A helical surface where leucines and isoleucines lie among glutamates, aspartates and arginines poses a double problem: a binder has to cover the nonpolar patches without stranding the neighbouring charges away from water. Here that surface belongs to a bacterial HPt domain-containing protein, and the binder is a nanobody. Every structure and binding effect described below is computed, not measured.

Target: MEERRFKVYVDSELSEIVPVFLSNRRKDIELISRALESEDFESIKRVGHMMKGSGGGYGFDFITDLGRKIEEAAGKRDEVRVRRYMEELLLFLDTVEVVYR

Starting nanobody: EVQLQASGGGLVQAGGSLRLSCAASGSIFLIPGMAWYRQSPGKERELVAKSVVEELFYADSVKGRFTISNDAAKNTVDLQMNSLKPEDTAVYYCNARALGKYSTTGRPEDVWGQGTQVTVSS

Predicted complex (target, then binder):
Amino acid sequence: MEERRFKVYVDSELSEIVPVFLSNRRKDIELISRALESEDFESIKRVGHMMKGSGGGYGFDFITDLGRKIEEAAGKRDEVRVRRYMEELLLFLDTVEVVYR
Amino acid sequence: EVQLQASGGGLVQAGGSLRLSCAASGSIFLIPGMAWYRQSPGKERELVAKSVVEELFYADSVKGRFTISNDAAKNTVDLQMNSLKPEDTAVYYCNARALGKYSTTGRPEDVWGQGTQVTVSS
Repeated sequence: MEERRFKVYVDSELSEIVPVFLSNRRKDIELISRALESEDFESIKRVGHMMKGSGGGYGFDFITDLGRKIEEAAGKRDEVRVRRYMEELLLFLDTVEVVYR
Repeated sequence: EVQLQASGGGLVQAGGSLRLSCAASGSIFLIPGMAWYRQSPGKERELVAKSVVEELFYADSVKGRFTISNDAAKNTVDLQMNSLKPEDTAVYYCNARALGKYSTTGRPEDVWGQGTQVTVSS
């Protein structure tokens, strides 16, 4: 399952920043995994909020949208939806091709 | 840490049906995708069907005859195989793209089950 599914076009000035930004999203996944084990939906909501606020600045509208959805699901303590959105995020990170221009 | 167990293979006459099942177990956090592959003797392993976050894909040779379905609550993926032909004879392998609960990389890994033999007699 190694099909490229997403392309994101980013200003070449951001070429050193985008890899760190994406790596931090993988850390968010790890944080949410632990938070779900302890039913800490407030931490999940906070991660979703930060994702929502950061994605647009680098041209990653998909991450902004997922951040919003995760924040909403966490506010409702909806673990099933949180997991679903996290699977979408993981697929995006695993398959995204960043094209600098 | 994530393991796959496939089952449901066997011998069936042409025109018949079989249902394969694959279950993921272990310390699982996320499984964004699961798939079935098959391999006939002397040939390369080929994709049969995959389920990737609510999208389904089928090889042309099985469209209309095979149906993949997953149950995220049970971490299972099934392959319903109808109208079987001798050409479907192969070892079938399930595959998952999985992230464990204790991952320190945030990167999913490919996990493969043991094969299950499907034999379709003419």

Numbering is sequential along each chain rather than by an antibody scheme, and replacements are always in the binder.

The first candidate is L56I+P108G. L56, in CDR2, has no persistent target contact, while P108, in CDR3, rests against target L90 and D94. Predicted affinity increases over the starting design. I56 stays out of contact, but G108 now hydrogen-bonds to D94 through its backbone, plausibly because glycine has the amide hydrogen that proline lacks. Other contacts rearrange, and binder K50 and E55 lose their salt bridges to target E3 and R5. Neither replacement can be credited alone here, and both are carried forward.

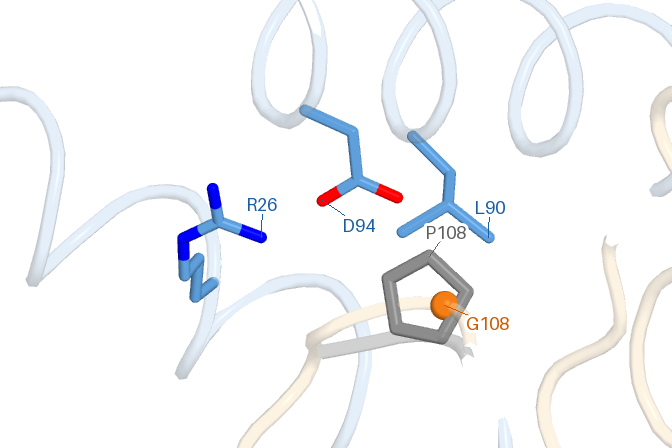
P108G beside target R26, L90 and D94, with the old side chain gray, the new one orange and target residues blue. Dashes in these pictures mark polar contacts in a single prediction; the text follows the consensus of the predictions, so the two can differ.

Next comes R97H+Y102N+D110E, all in CDR3. R97 forms salt bridges with target E3 and D94, Y102 grazes target E37, and D110 sits near the like charge of E3. The computed call: better. H97 lies against D94 and hydrogen-bonds to it, N102 has no lasting contact, and E110 reaches the backbone of target M1. A compact partner for D94 and less acid-to-acid repulsion may both help, though their shares are unknown. All three join the best design so far.

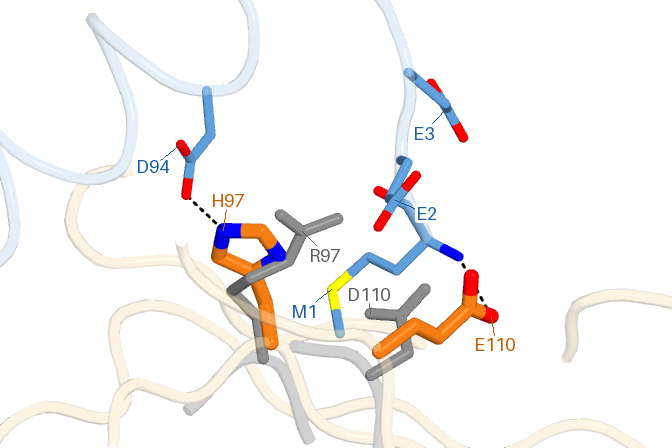
R97H and D110E with target M1, E2, E3 and D94.

T105S alters a CDR3 residue whose backbone hydrogen-bonds to target E30. The models suggest it leaves complex formation essentially unaffected. Serine keeps the same bond, so the threonine methyl appears to matter little. T105 is retained.

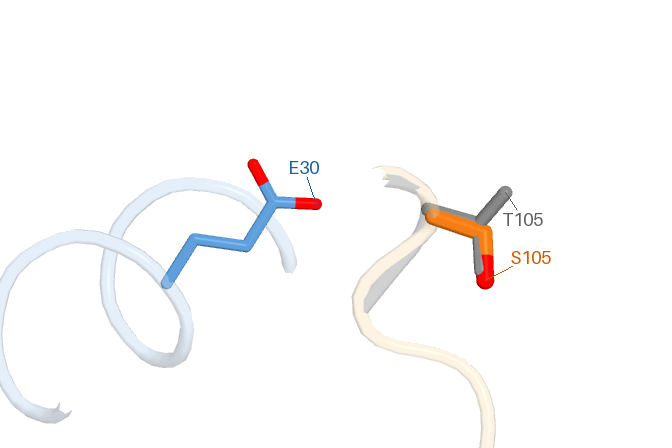
T105S next to target E30.

V53L lengthens a CDR2 side chain that at this stage touches only target E88. Relative to the best design so far, predicted affinity increases. L53 spreads across target R84, E87, E88 and L91 and adds a backbone hydrogen bond to R84. Its extra reach probably lets it cover both L91 and the hydrocarbon stems of the charged residues. L53 is carried forward.

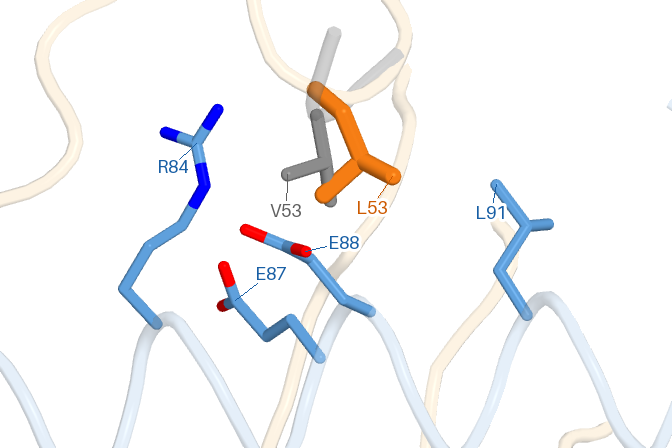
V53L among target R84, E87, E88 and L91.

In T104N+G108P, T104 only brushes target E30, and G108 holds the backbone bond to target D94. The predicted call: much worse. No reliable binding arrangement emerges, so there are no new contacts to read. Proline's inability to donate a backbone hydrogen bond is a possible cause, but the pair is not separated.

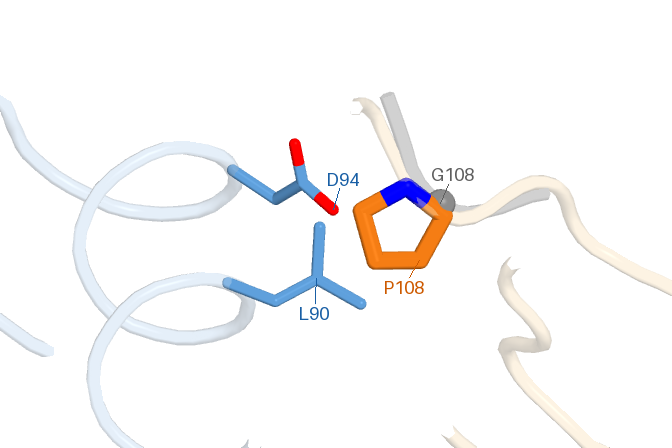
G108P overlaid on the earlier design's pose, with target L90 and D94.

L53V+H97R+G108P restores three starting residues, replacing the leucine that spans target R84 to L91 and both binder residues that hydrogen-bond to target D94. In the models, this strongly disfavors complex formation. V53 loses R84, R97 hardly meets D94, and P108 leans on L90 and D94 without the backbone bond. Binder E110 also loses its bond to target M1. The combined loss of hydrogen bonds probably contributes, and the candidate is dropped.

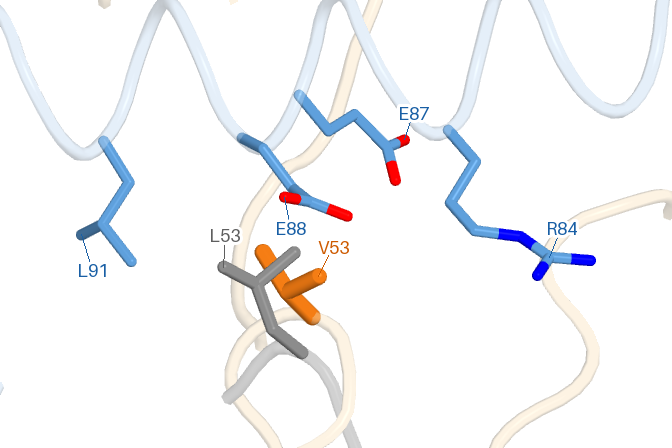
L53V with target R84, E87, E88 and L91.

L53V+H97L pairs the same shortening at 53 with replacement of the histidine bonded to target D94. Predicted affinity decreases against the best design so far. V53 retains only target E88, and L97 skims target M1, L91 and D94. Leucine offers a carboxylate no hydrogen bond, but undoing V53L could account for the decline by itself.

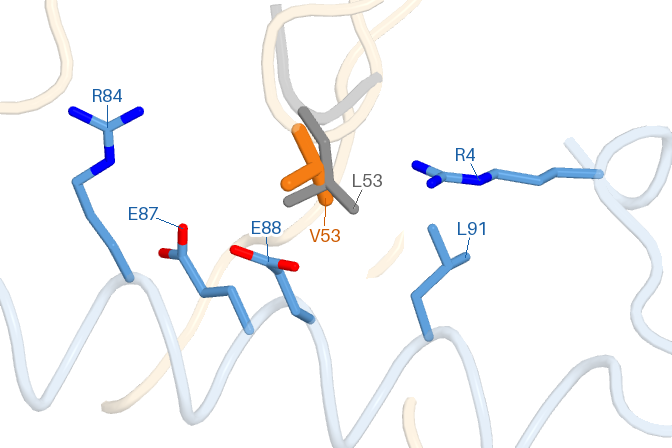
L53V near target R4, R84, E87, E88 and L91.

L53P changes only the leucine lying across target R84, E87, E88 and L91. The computed call: much worse. P53 keeps E88 and L91 but loses E87 and the bond to R84, while binder E54 ends up near the like charge of E88. In CDR1, F29 and L30 lose contact with target I32 and R83, respectively. Proline, like valine, seems too short here, and its ring may also distort the loop. L53 stays.

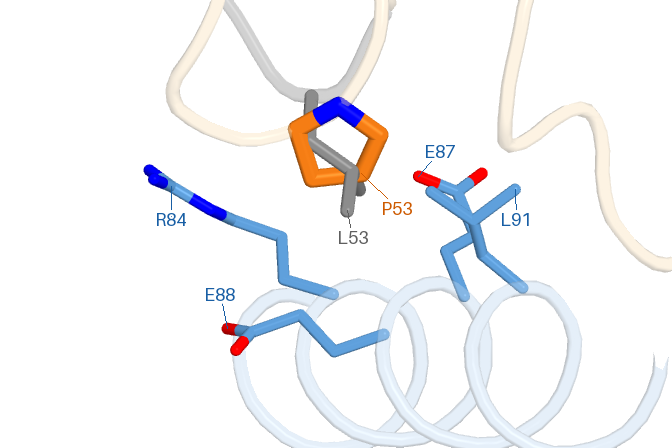
L53P beside target R84, E87, E88 and L91.

F29H+T104P brings in CDR1, where F29 nestles among target I29, I32, S33, L36 and R83 and hydrogen-bonds to R83 through its backbone; T104 is marginal to target E30. The pair is predicted to disfavor complex formation strongly. The nanobody shifts position, neither new residue holds a stable contact, and binder L30, I31 and V52 lose their links to target R83, E87 and L91. Either replacement could be behind the displacement.

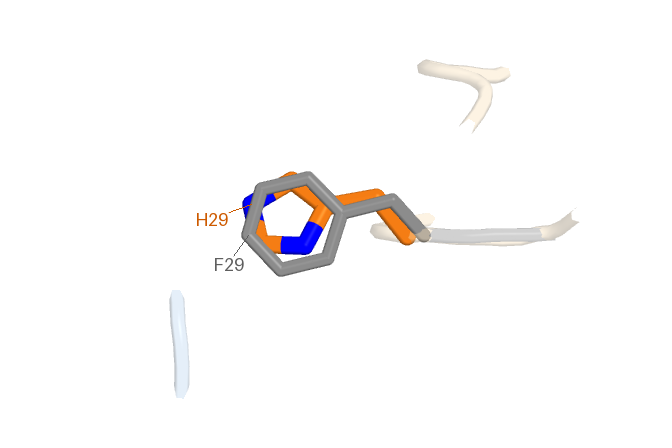
F29H with the earlier binder overlaid on the new pose, where no target residue is near enough to draw.

F29H alone replaces the same ring in its largely nonpolar pocket, leaving T104 intact. Predicted affinity decreases, though less severely than with the pair. H29 keeps the backbone bond to target R83 but lies against S33 and E37, abandoning I29, I32 and L36. A new salt bridge from binder K101 to E37 does not make up the difference. The polar imidazole is probably a poor match for the pocket, and T104P apparently adds to the loss in the previous candidate. F29 stays.

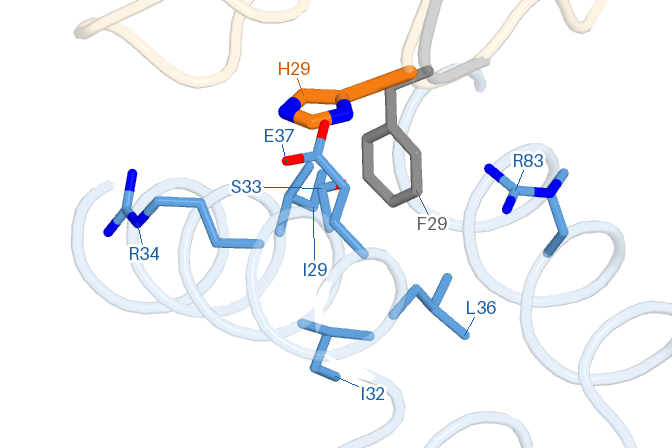
F29H with target I29, I32, S33, L36, E37 and R83.

F29R+L30D+T105S replaces that phenylalanine, the adjacent leucine covering target R83, M86, E87 and L90, and the threonine bonded to target E30. The predicted call: much worse. The models settle on no dependable complex. Since T105S alone makes little difference, suspicion falls on the two charges introduced at nonpolar contacts, one of them an aspartate near target E87.

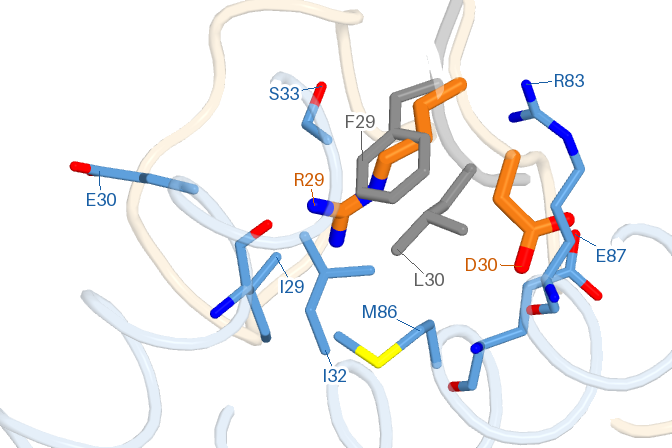
F29R and L30D overlaid on the earlier pose, with target I29, I32, S33, R83, M86 and E87.

G108P now appears alone, replacing the glycine whose backbone bonds to target D94. It is expected to disfavor complex formation strongly. P108 contacts L90 and D94, but the backbone bond disappears, along with the bond from binder H97 to D94. Binder P32 and A35 also leave target E87 and M1. Proline thus seems to both remove a donor and unsettle its neighbours, which points to P108G as the likely source of the first candidate's gain.

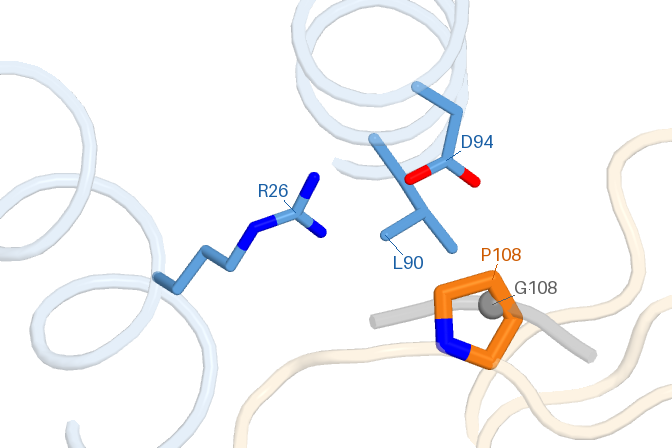
G108P beside target R26, L90 and D94.

R107A+G108R removes an arginine lying against the like-charged target R26 and puts one in place of the glycine at target D94. Against the best design so far, predicted affinity falls sharply. A107 makes only glancing contacts. R108 looks well connected, keeping the backbone bond, touching L90 and forming salt bridges with target E3 and D94, yet binder H97 loses D94 entirely. The new contacts do not explain the result. A side chain at 108 may crowd out H97, or the loss of R107 may be costly.

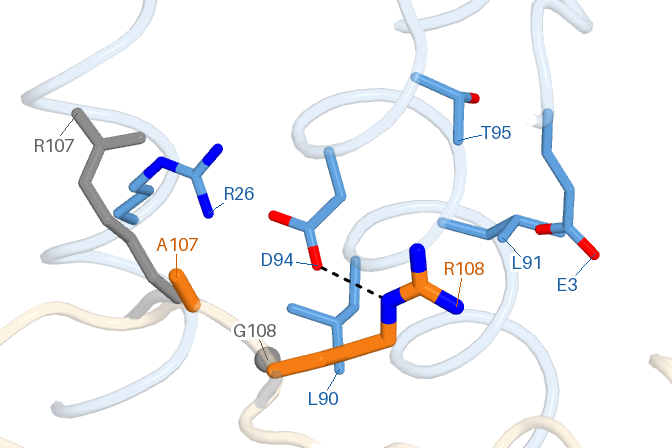
R107A and G108R with target E3, R26, L90, L91 and D94.

F29Y+T104Q+G106D changes the pocket phenylalanine, the threonine at the edge of target E30, and a glycine whose backbone bonds to target R26 and E30. The computed call: much worse. No trustworthy pose is found. A hydroxyl in the pocket or a carboxylate beside E30 could be responsible, but no replacement is isolated.

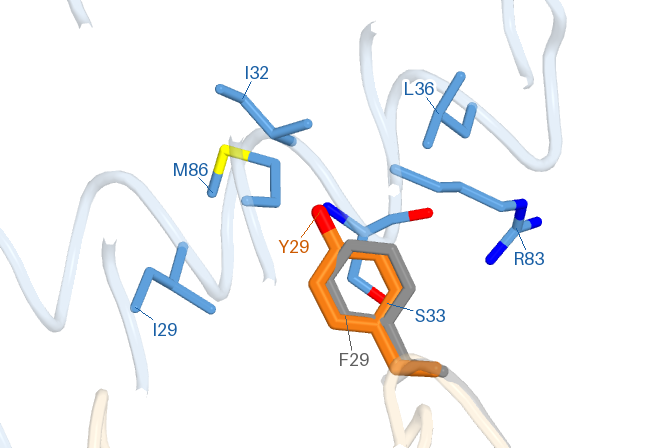
F29Y overlaid on the earlier pose, with target I29, I32, S33, L36, R83 and M86.

In E54D+L99D+T104N, E54 forms a salt bridge with target R84, L99 rests on target L90, and T104 skims target E30. The set is predicted to disfavor complex formation strongly. With no credible docking to inspect, the reasons are conjecture: D99 would press a charge against leucine, and the shorter D54 might not reach R84.

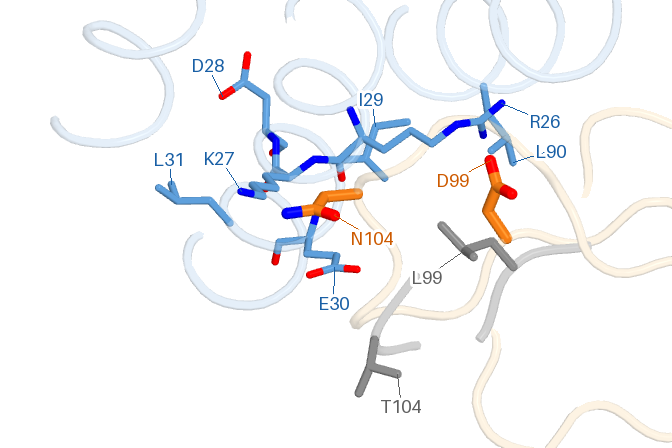
L99D and T104N overlaid on the earlier pose, with target R26, I29, E30 and L90.

G33E+H97L replaces a CDR1 glycine in faint contact with target M1 and the histidine bonded to target D94. Predicted affinity drops steeply relative to the best design so far. The binding geometry is unresolved. The earlier candidate containing H97L still docks, so glutamate may add a problem of size or charge, although the two candidates also differ at 53.

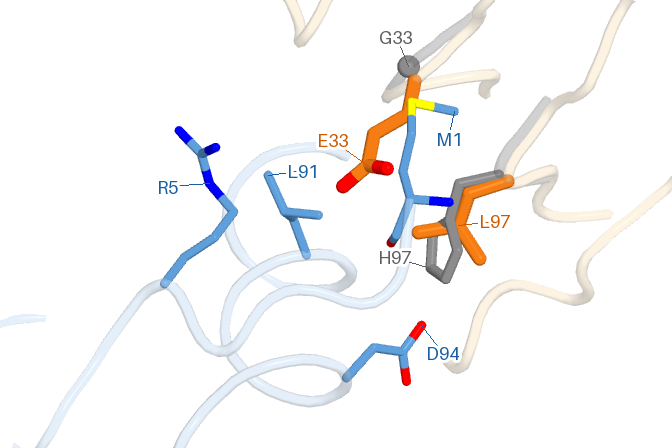
G33E and H97L overlaid on the earlier pose, with target M1, R5, L91 and D94.

The best design overall carries V53L+L56I+R97H+Y102N+P108G+D110E. It is predicted to bind far better than the starting nanobody, with a confidently modelled interface.

Final nanobody: EVQLQASGGGLVQAGGSLRLSCAASGSIFLIPGMAWYRQSPGKERELVAKSVLEEIFYADSVKGRFTISNDAAKNTVDLQMNSLKPEDTAVYYCNAHALGKNSTTGRGEEVWGQGTQVTVSS

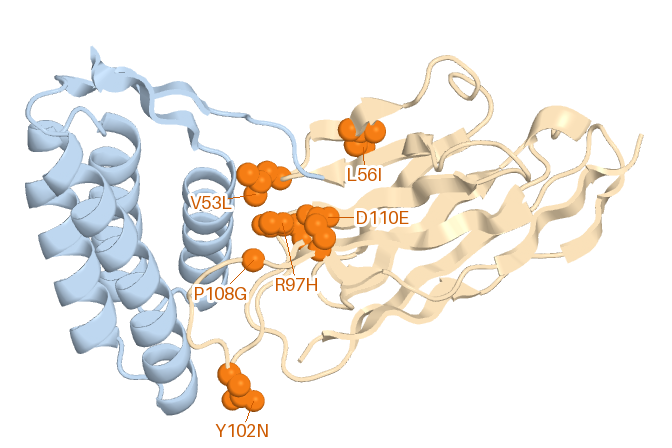
The final complex, with the target pale blue, the binder pale orange and side chains that differ from the start as orange spheres.

For this target, the predictions favor nonpolar side chains on the helical face and close hydrogen bonds around D94. The clearest binder preferences are phenylalanine at 29 for the pocket of target I29, I32 and L36, leucine at 53 to span target R84 to L91, and glycine at 108 to present its backbone to D94. Evidence from combined replacements also supports leucines at 30 and 99 against target L90, histidine at 97 beside D94, and glutamate at 110 toward target M1. Position 105 contacts the target through its backbone and accepts threonine or serine.

The predictions argue against proline at 53 or 108, a shorter side chain at 53, histidine at 29 and, less certainly, charges at 29, 30, 33, 99 or 106. Despite the many charges on this target, extra salt bridges do not rescue candidates that disturb the nonpolar contacts or the arrangement around D94.